Client: A phenylalanine on one of the target's helices touches both CDR1 and CDR3 of my nanobody. The target is an XRE family transcriptional regulator from Thermoanaerobacter, or possibly one domain of it.

Target sequence: MDGFYSDLEAFGEELKNIRKSLGLSQSDVTEQVFISRDTLRKFENGKVIPKQETLDLLSHLYECKSIASSSHSQTRGTVPFI

Starting nanobody: QVQLVESGGGLVQPGRSLRLSCAASGYTFRIIYMAWYRQAPGKQRELVASILSSGSTNYADSVKGRFTISRDNGKNTVYLQMNSLKPEDTAVYYCNVDFGDYWGQGTQVTVSS

Backbone model:
Amino acid sequence: MDGFYSDLEAFGEELKNIRKSLGLSQSDVTEQVFISRDTLRKFENGKVIPKQETLDLLSHLYECKSIASSSHSQTRGTVPFI
Amino acid sequence: QVQLVESGGGLVQPGRSLRLSCAASGYTFRIIYMAWYRQAPGKQRELVASILSSGSTNYADSVKGRFTISRDNGKNTVYLQMNSLKPEDTAVYYCNVDFGDYWGQGTQVTVSS
């Protein structure tokens, strides 16, 4: 399976870069998502593939934080992809 | 639940082109990783090309320079432009997203005289 493991590492690095770009520590994330810091670290290092449910929760958290950090005015009751 | 629908396959002569599409649905968030795999009869499924949400791409050596992966983030759709097709490209082509366990039916590509 050529390129699979390098792609998995790149996928993990993208997750890490998104988190870091939002100024979030791994602990900030694990307070909102039911995973350990070690599990999140393994995701970000490409060692473990997140289950879809976990990835959806991570992605939702990061999208909400992205909206909040970039907006000067509040948006009412809005979640980016709901 | 994710659904993946591949299309665009067919029977073509060597040297011709095809463009594959894969529509992903059932997502509530932007897909981070999209990839094309292929499986020929009696062979293991192999990664052909991949693309990250950042736009970064990767290709199997056997298709570099001939195939181009692209995506439309607004529609959760990934494409594979396949130029200069060879008989060894004959396979069922599958898309996959975010390293998930779901696989659609795929789309058959046959390159023959």
């Amino acid at each position: 399976m050529d390129g699979f493991y390098s792609d998995l590492e790149a996928f993990g690095e993208e997750l890490k870069n998104i988190r870091k770009s939002l100024g979030l520590s791994q602990s900030d994330v694990t307070e909102q998502v039911f995973i350990s810091r070690d599990t999140l670290r393994k995701f970000e290092n490409g060692k473990v593939i997140p289950k879809q449910e976990t990835l959806d929760l991570l992605s939702h958290l990061y999208e909400c934080k992205s909206i909040a950090s970039s907006s000067h005015s509040q948006t009412r009751g809005t979640v980016p992809f709901i | 639940q994710v659904q993946l629908v591949e299309s665009g396959g067919g029977l073509v002569q060597p040297g011709r082109s095809l463009r594959l599409s894969c529509a992903a649905s059932g997502y509530t968030f932007r897909i981070i990783y999209m990839a094309w795999y292929r499986q020929a009869p009696g062979k293991q499924r192999e990664l052909v090309a991949s693309i990250l949400s950042s736009g970064s791409t990767n290709y199997a050596d056997s298709v570099k320079g001939r195939f181009t992966i692209s995506r439309d983030n607004g529609k959760n759709t990934v494409y594979l432009q396949m130029n200069s097709l060879k008989p060894e490209d004959t396979a069922v082509y599958y898309c996959n997203v975010d390293f998930g366990d779901y696989w659609g039916q795929g789309t058959q590509v046959t390159v023959s005289s």

Consultant: That is the target's Phe11, numbering each chain sequentially rather than by an antibody scheme. The binder's Ile32, Tyr33, Asp98 and Phe99 rest against it, while its Tyr33, Ser50 and Asn58 hydrogen-bond to the target's Asp7. All structures and binding effects here are computed, not measured, and may be mistaken.

Client: Will mutating the binder's Phe29 to Leu and Phe99 to Tyr let it engage the target more strongly?

Consultant: No, far less strongly, the prediction says, and no reliable pose emerges. In CDR1, Phe29 lies against the target's Ser59 and Glu63. In CDR3, Phe99 nestles among the target's Phe4, Asp7, Leu8, Phe11 and Ile49. That largely greasy pocket may resist a hydroxyl, though this pair cannot separate the mutations. The starting design remains the running best.

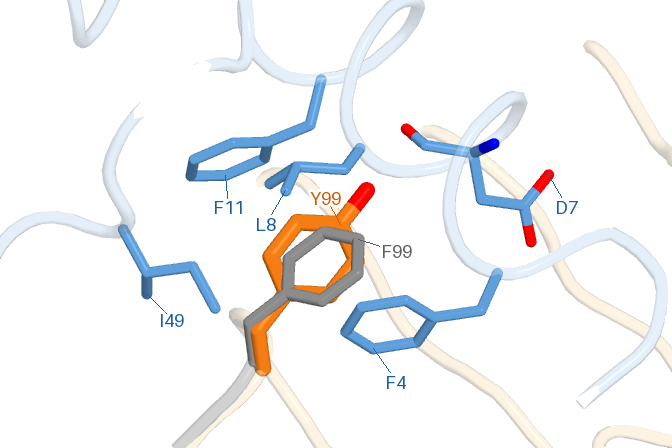
Phe99 to Tyr, overlaid on the earlier pose near Phe4, Leu8 and Phe11, with the old side chain gray, the new one orange and target residues blue. Here and below, any dashes link polar atoms that lie close in one sampled model; only those that persist from model to model count as bonds in the text.

Client: Is the variant with Phe29 to Leu and Gly100 to Ser a stronger binder?

Consultant: Yes, it is predicted to be stronger, and it becomes the running best. Leu29 keeps the target's Ser59 and trades Glu63 for His60. In CDR3, Ser100 grazes the target's Gln52, where glycine has no steady contact. Either could help. Since leucine is tolerated here, Tyr99 looks the likelier cause of the previous loss.

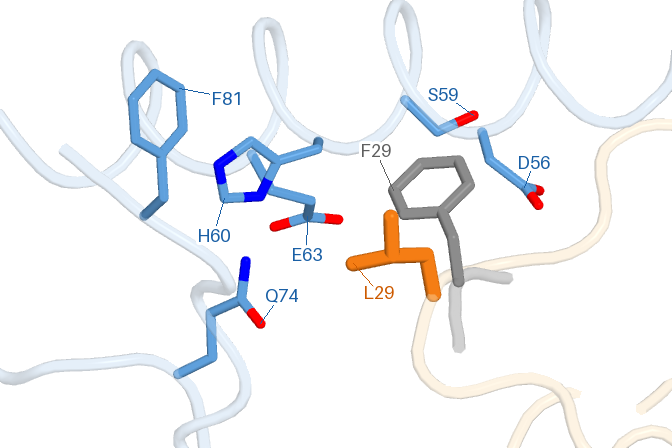
Phe29 to Leu, near the target's Ser59, His60 and Glu63.

Client: Is Ile32 to Gln with Asp98 to Leu an upgrade over the running best?

Consultant: No, it is a large predicted downgrade, with no dependable pose. Ile32 in CDR1 covers the target's Phe11, Glu14, Leu15 and Ile18, a mostly nonpolar patch that may suit an amide poorly. Asp98 in CDR3 touches the target's Phe11 and Leu55, and leucine removes its charge. Neither mutation is kept.

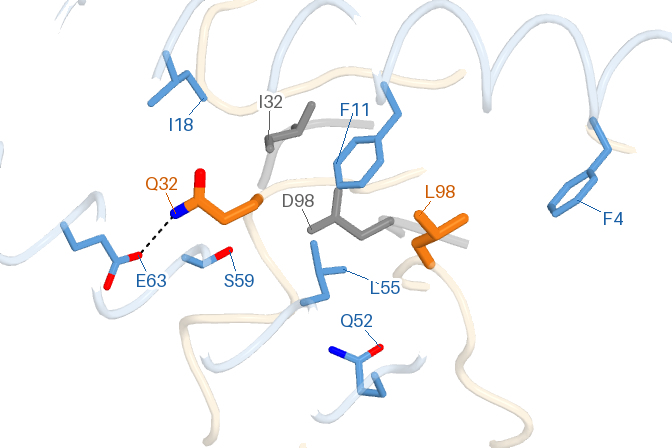
Ile32 to Gln and Asp98 to Leu, with the target's Phe11, Ile18 and Leu55.

Client: What happens to binding if we go with Leu29 to Lys and Tyr33 to Ser?

Consultant: Predicted binding gets much weaker, and the placement becomes uncertain. Lysine puts a charge where Leu29 meets the target's Ser59 and His60. In CDR1, Tyr33 both hydrogen-bonds to the target's Asp7 and leans on Phe11, and serine is probably too short to do both. We keep neither.

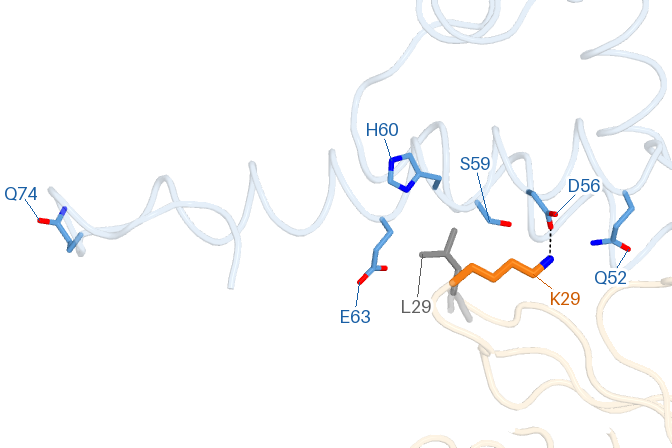
Leu29 to Lys, near the target's Asp56, Ser59 and His60.

Client: Briefly: Ile32 to Thr with Leu52 to Phe, and binding?

Consultant: They impair it in the model, so the running best stands. The nanobody docks differently: residue 32 leaves the target's Phe11 patch for His60, and residue 52, in CDR2, leaves the target's Ala10 for Asp56, Leu57 and His60. A more polar residue at 32 or extra bulk at 52 could unsettle the original fit.

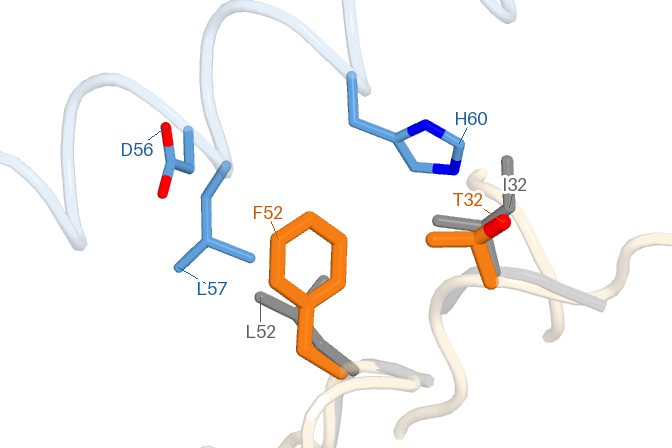
Ile32 to Thr and Leu52 to Phe by the target's Asp56, Leu57 and His60, with the old binder overlaid on the new pose.

Client: What do Leu29 to Arg and Asp98 to Glu do to the strength of the complex?

Consultant: They strengthen the modelled complex, and both join the running best. Where leucine touches the target's Ser59 and His60, Arg29 lies along Leu55, Asp56 and Ser59 and forms a salt bridge with Asp56. Glu98 keeps the target's Leu55 but loses Phe11. The binder's Ser54 gains a hydrogen bond to the target's Glu14, while Ile32 slips off Leu15. The salt bridge is a plausible contributor, though its effect is not isolated.

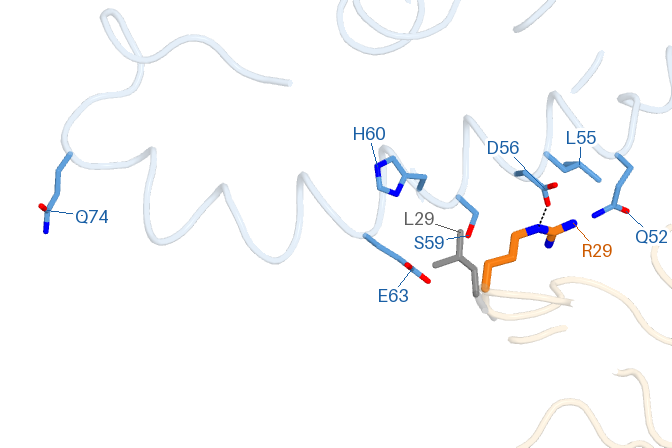
Leu29 to Arg, with the target's Leu55, Asp56 and Ser59.

Client: Will Tyr33 to Asn with Leu52 to Trp give stronger engagement?

Consultant: No, it is expected to be far weaker, with no trustworthy pose. Asparagine can hydrogen-bond, but lacks the ring that Tyr33 lays against the target's Asp7 and Phe11. Leu52 by now touches the target's Ala10, Phe11 and Glu14, where tryptophan may be too bulky. Both are dropped.

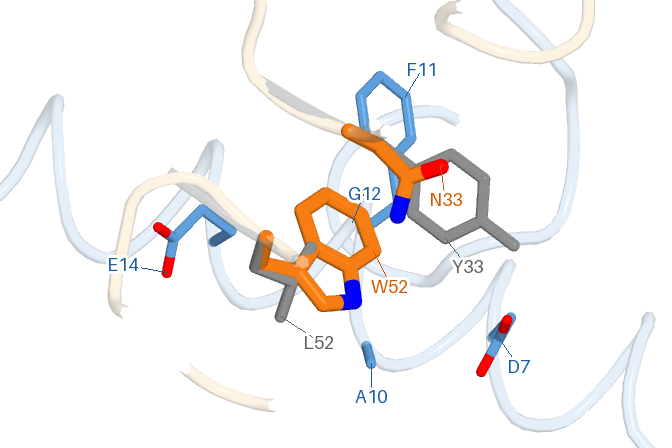
Tyr33 to Asn and Leu52 to Trp, overlaid on the earlier pose near the target's Asp7, Ala10, Phe11 and Glu14.

Client: Is the variant with Arg30 to His and Ser54 to Thr a stronger binder?

Consultant: Yes, stronger by prediction, and it is the new running best. In CDR1, His30 only brushes the target's Ser59 and Glu63, as arginine does. In CDR2, Thr54 rests against the target's Glu14 in place of serine's hydrogen bonds. Ser53 also loses its bond to Glu14, and Leu52 leaves Ala10 and Glu14. Meanwhile the target's Gln52 gains a hydrogen bond from Arg29 to its backbone, another with Glu98's backbone, and closer contact with Ser100. The benefit may therefore be indirect, through a small shift in seating.

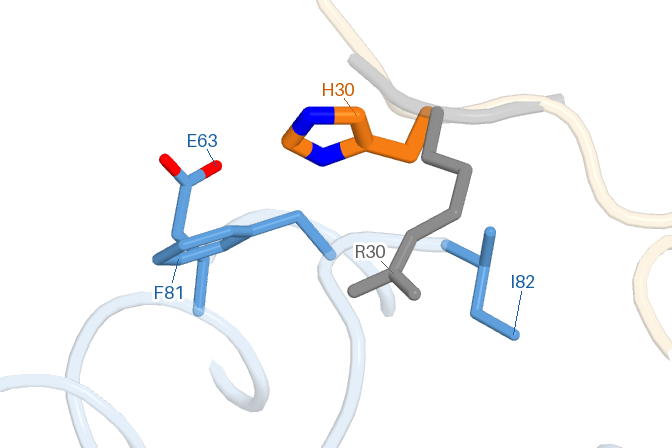
Arg30 to His, near the target's Glu63, Phe81 and Ile82.

Client: Is Tyr27 to Ala with Phe99 to Leu an upgrade?

Consultant: No, the computed result is a steep downgrade, and we keep neither. Alanine loses the light touch that Tyr27, in CDR1, has on the target's Gln52. Leu99 reaches the same pocket residues as phenylalanine, but may fill the space less well. The backbone hydrogen bonds linking Arg29 and Glu98 to the target's Gln52 also disappear.

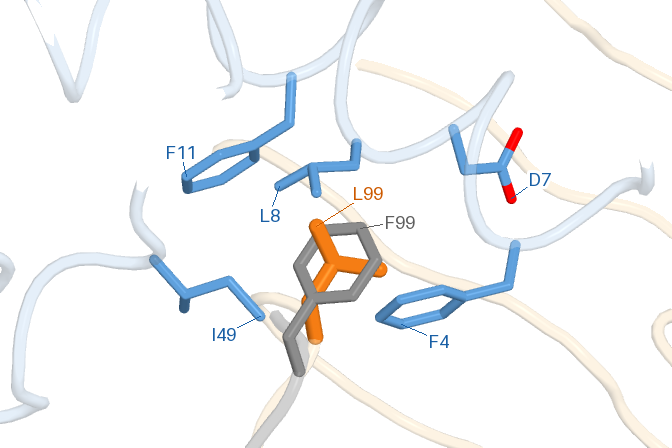
Phe99 to Leu, among the target's Phe4, Asp7, Leu8, Phe11 and Ile49.

Client: What happens if we go with Arg29 to Asn and Ser53 to Tyr?

Consultant: Modelled binding gets much weaker, so the running best holds. Asn29 hydrogen-bonds to the backbone of the target's Asp56 and touches Ser59, His60 and Glu63, but the salt bridge and the bonds to Gln52 are gone. Glu98 and Ser100 lose Gln52 too, and Glu98 loses the Phe11 contact it has regained. In CDR2, Tyr53 skims the target's Glu14, where serine has no steady contact, and Leu52 and Thr54 gain contacts nearby. These apparently cannot make up for the losses.

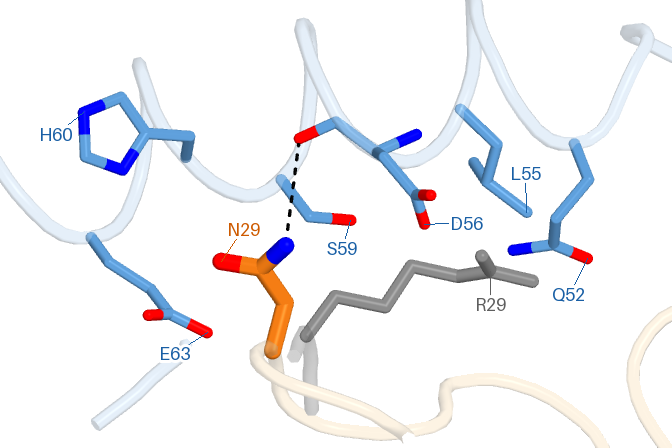
Arg29 to Asn, with the target's Gln52, Asp56, Ser59 and His60.

Client: Briefly: Ile32 to Val with Ser50 to Thr?

Consultant: They impair predicted binding severely and are not kept. The pose changes: Val32 meets the target's His60 instead of the Phe11 patch, and Thr50 in CDR2 touches the target's Phe34 instead of bonding to Asp7. Removing a carbon at one position and adding one at the other may be enough to spoil a close fit.

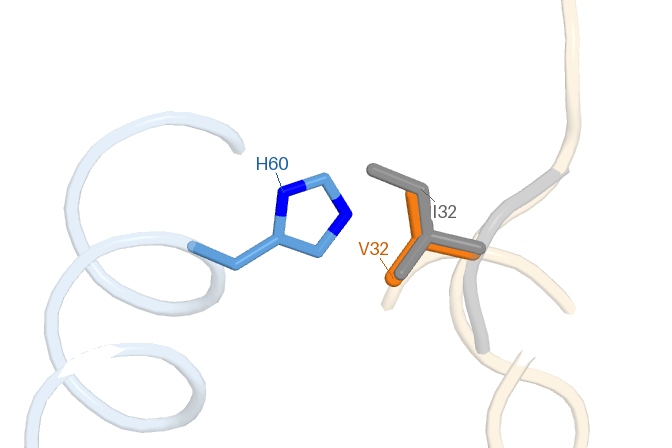
Ile32 to Val near the target's His60, with the old binder overlaid on the new pose.

Client: What do Ser50 to Asp and Thr54 to Ile do to the complex?

Consultant: They weaken it greatly in the prediction, leaving no credible pose. Aspartate replaces a hydrogen-bond partner of the target's Asp7 with a like charge, which probably repels it. Isoleucine removes the hydroxyl beside the target's Glu14. Both are set aside.

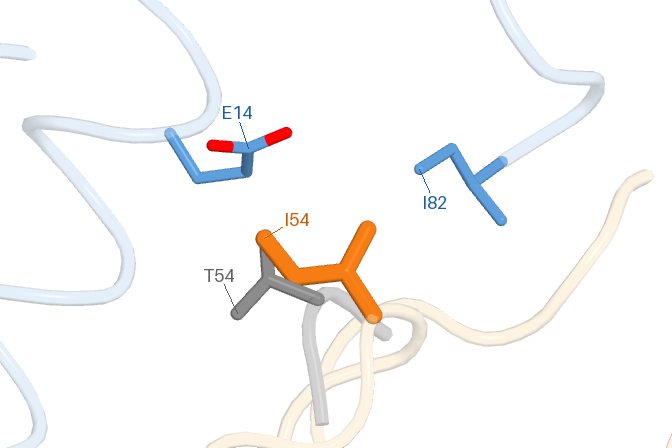
Thr54 to Ile, overlaid on the earlier pose near the target's Glu14 and Ile82.

Client: Will Ile32 to Met with Phe99 to Leu let the binder engage more strongly?

Consultant: No, far less strongly as computed, and the docking is unresolved. Both stay hydrophobic, but a flexible chain replaces the branched Ile32 and the ring at 99 is lost. Shape may matter as much as greasiness around the target's Phe11. The running best is unchanged.

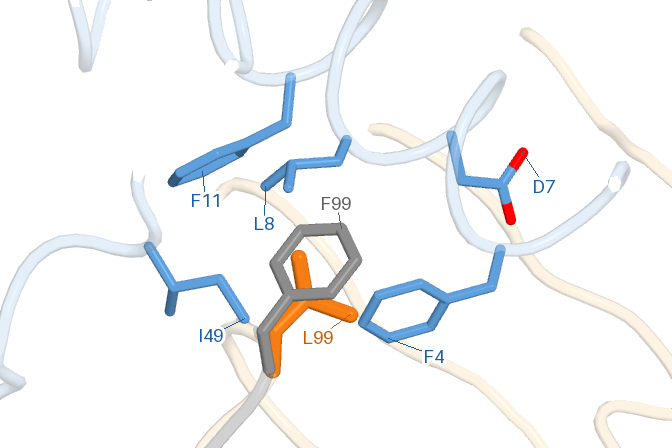
Phe99 to Leu, overlaid on the earlier pose among the target's Phe4, Leu8, Phe11 and Ile49.

Client: Is the variant with His30 to Phe and Glu98 to Thr stronger?

Consultant: No, it is predicted to be much weaker, without a convincing pose, so it is dropped. His30's faint contact with the target's Ser59 and Glu63 explains little. Glu98 spans the target's Phe11 and Leu55 while its backbone bonds to Gln52, an arrangement that a neutral, branched threonine might disturb.

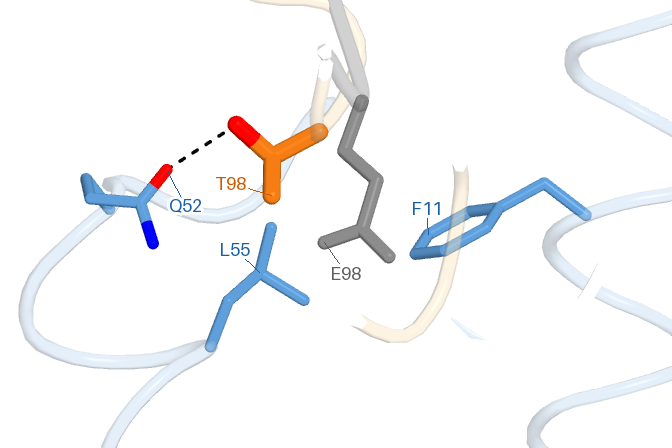
Glu98 to Thr, with the target's Phe11, Gln52 and Leu55.

Client: Is Ile32 to Leu with Phe99 to Ile an upgrade?

Consultant: No, it is a major predicted downgrade, with no settled pose. Leucine moves the branch point over the target's Phe11, Leu15 and Ile18, and isoleucine offers no flat ring to the pocket by Phe4 and Leu8. Either could loosen the packing, and neither carries forward.

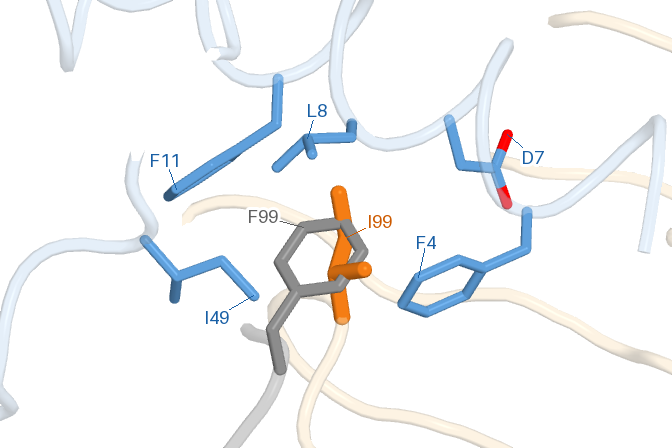
Phe99 to Ile, among the target's Phe4, Leu8, Phe11 and Ile49.

Client: What happens if we go with His30 to Leu and Phe99 to Leu?

Consultant: Expected binding gets far weaker, and we keep neither. Leu30 loses histidine's faint contacts, while Leu99 stays in the pocket but loses the target's Asp7. Leu52 regains the target's Ala10 and Ser53 its bond to Glu14, yet the backbone bonds linking Arg29 and Glu98 to Gln52 vanish. That loss accompanies both posed Leu99 variants, hinting that the ring helps seat the loops.

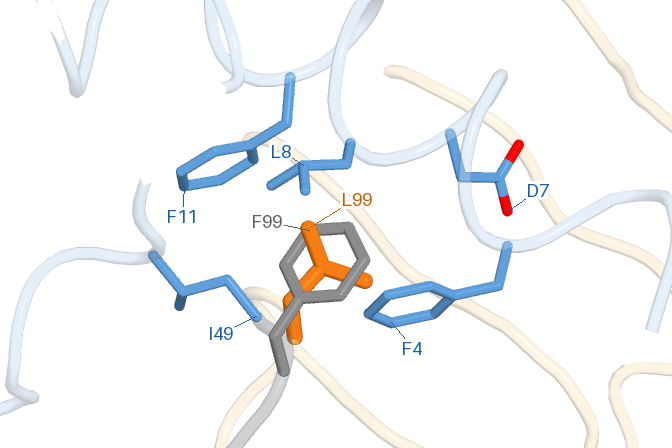
Phe99 to Leu, with the target's Phe4, Asp7, Leu8, Phe11 and Ile49.

Client: Which candidate comes out best overall?

Consultant: The one carrying Phe29 to Arg, Arg30 to His, Ser54 to Thr, Asp98 to Glu and Gly100 to Ser. It is predicted to bind far better than the start, with a confidently modelled interface.

Final sequence: QVQLVESGGGLVQPGRSLRLSCAASGYTRHIIYMAWYRQAPGKQRELVASILSTGSTNYADSVKGRFTISRDNGKNTVYLQMNSLKPEDTAVYYCNVEFSDYWGQGTQVTVSS

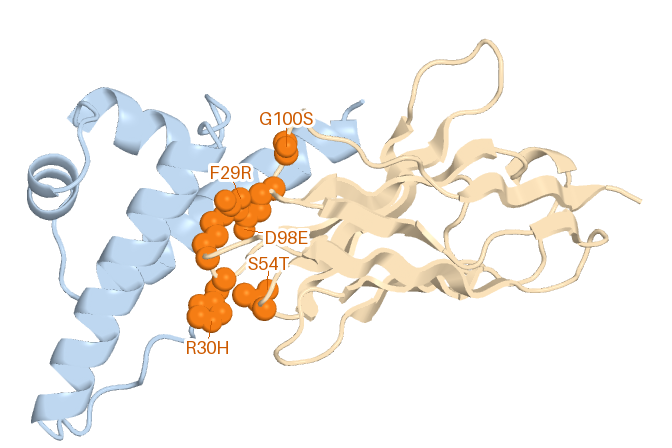
The whole final complex, with the target pale blue, the binder pale orange and the side chains that differ from the start as orange spheres.

Client: So what does this target want from a binder?

Consultant: The predictions favor a close hydrophobic fit around the target's Phe11, with the binder's Phe99 in the pocket by Phe4, Leu8 and Ile49, and its Ile32 against Leu15 and Ile18. They favor neutral hydrogen-bond donors around the target's Asp7, supplied by Tyr33, Ser50 and Asn58, with the framework's Leu47 covering the target's Gly3 and Phe4. They also favor a long, positive Arg29 reaching the target's Asp56 and Gln52, an acidic Glu98 over Leu55, and small hydroxyl side chains at 54 and 100, beside Glu14 and Gln52.

They disfavor replacing Ile32 or Phe99, even conservatively, losing the ring at 33, enlarging Leu52, or placing a negative charge next to the target's Asp7. Every candidate changes two residues, so these preferences are inferences, best supported where the same position fares poorly with different partners.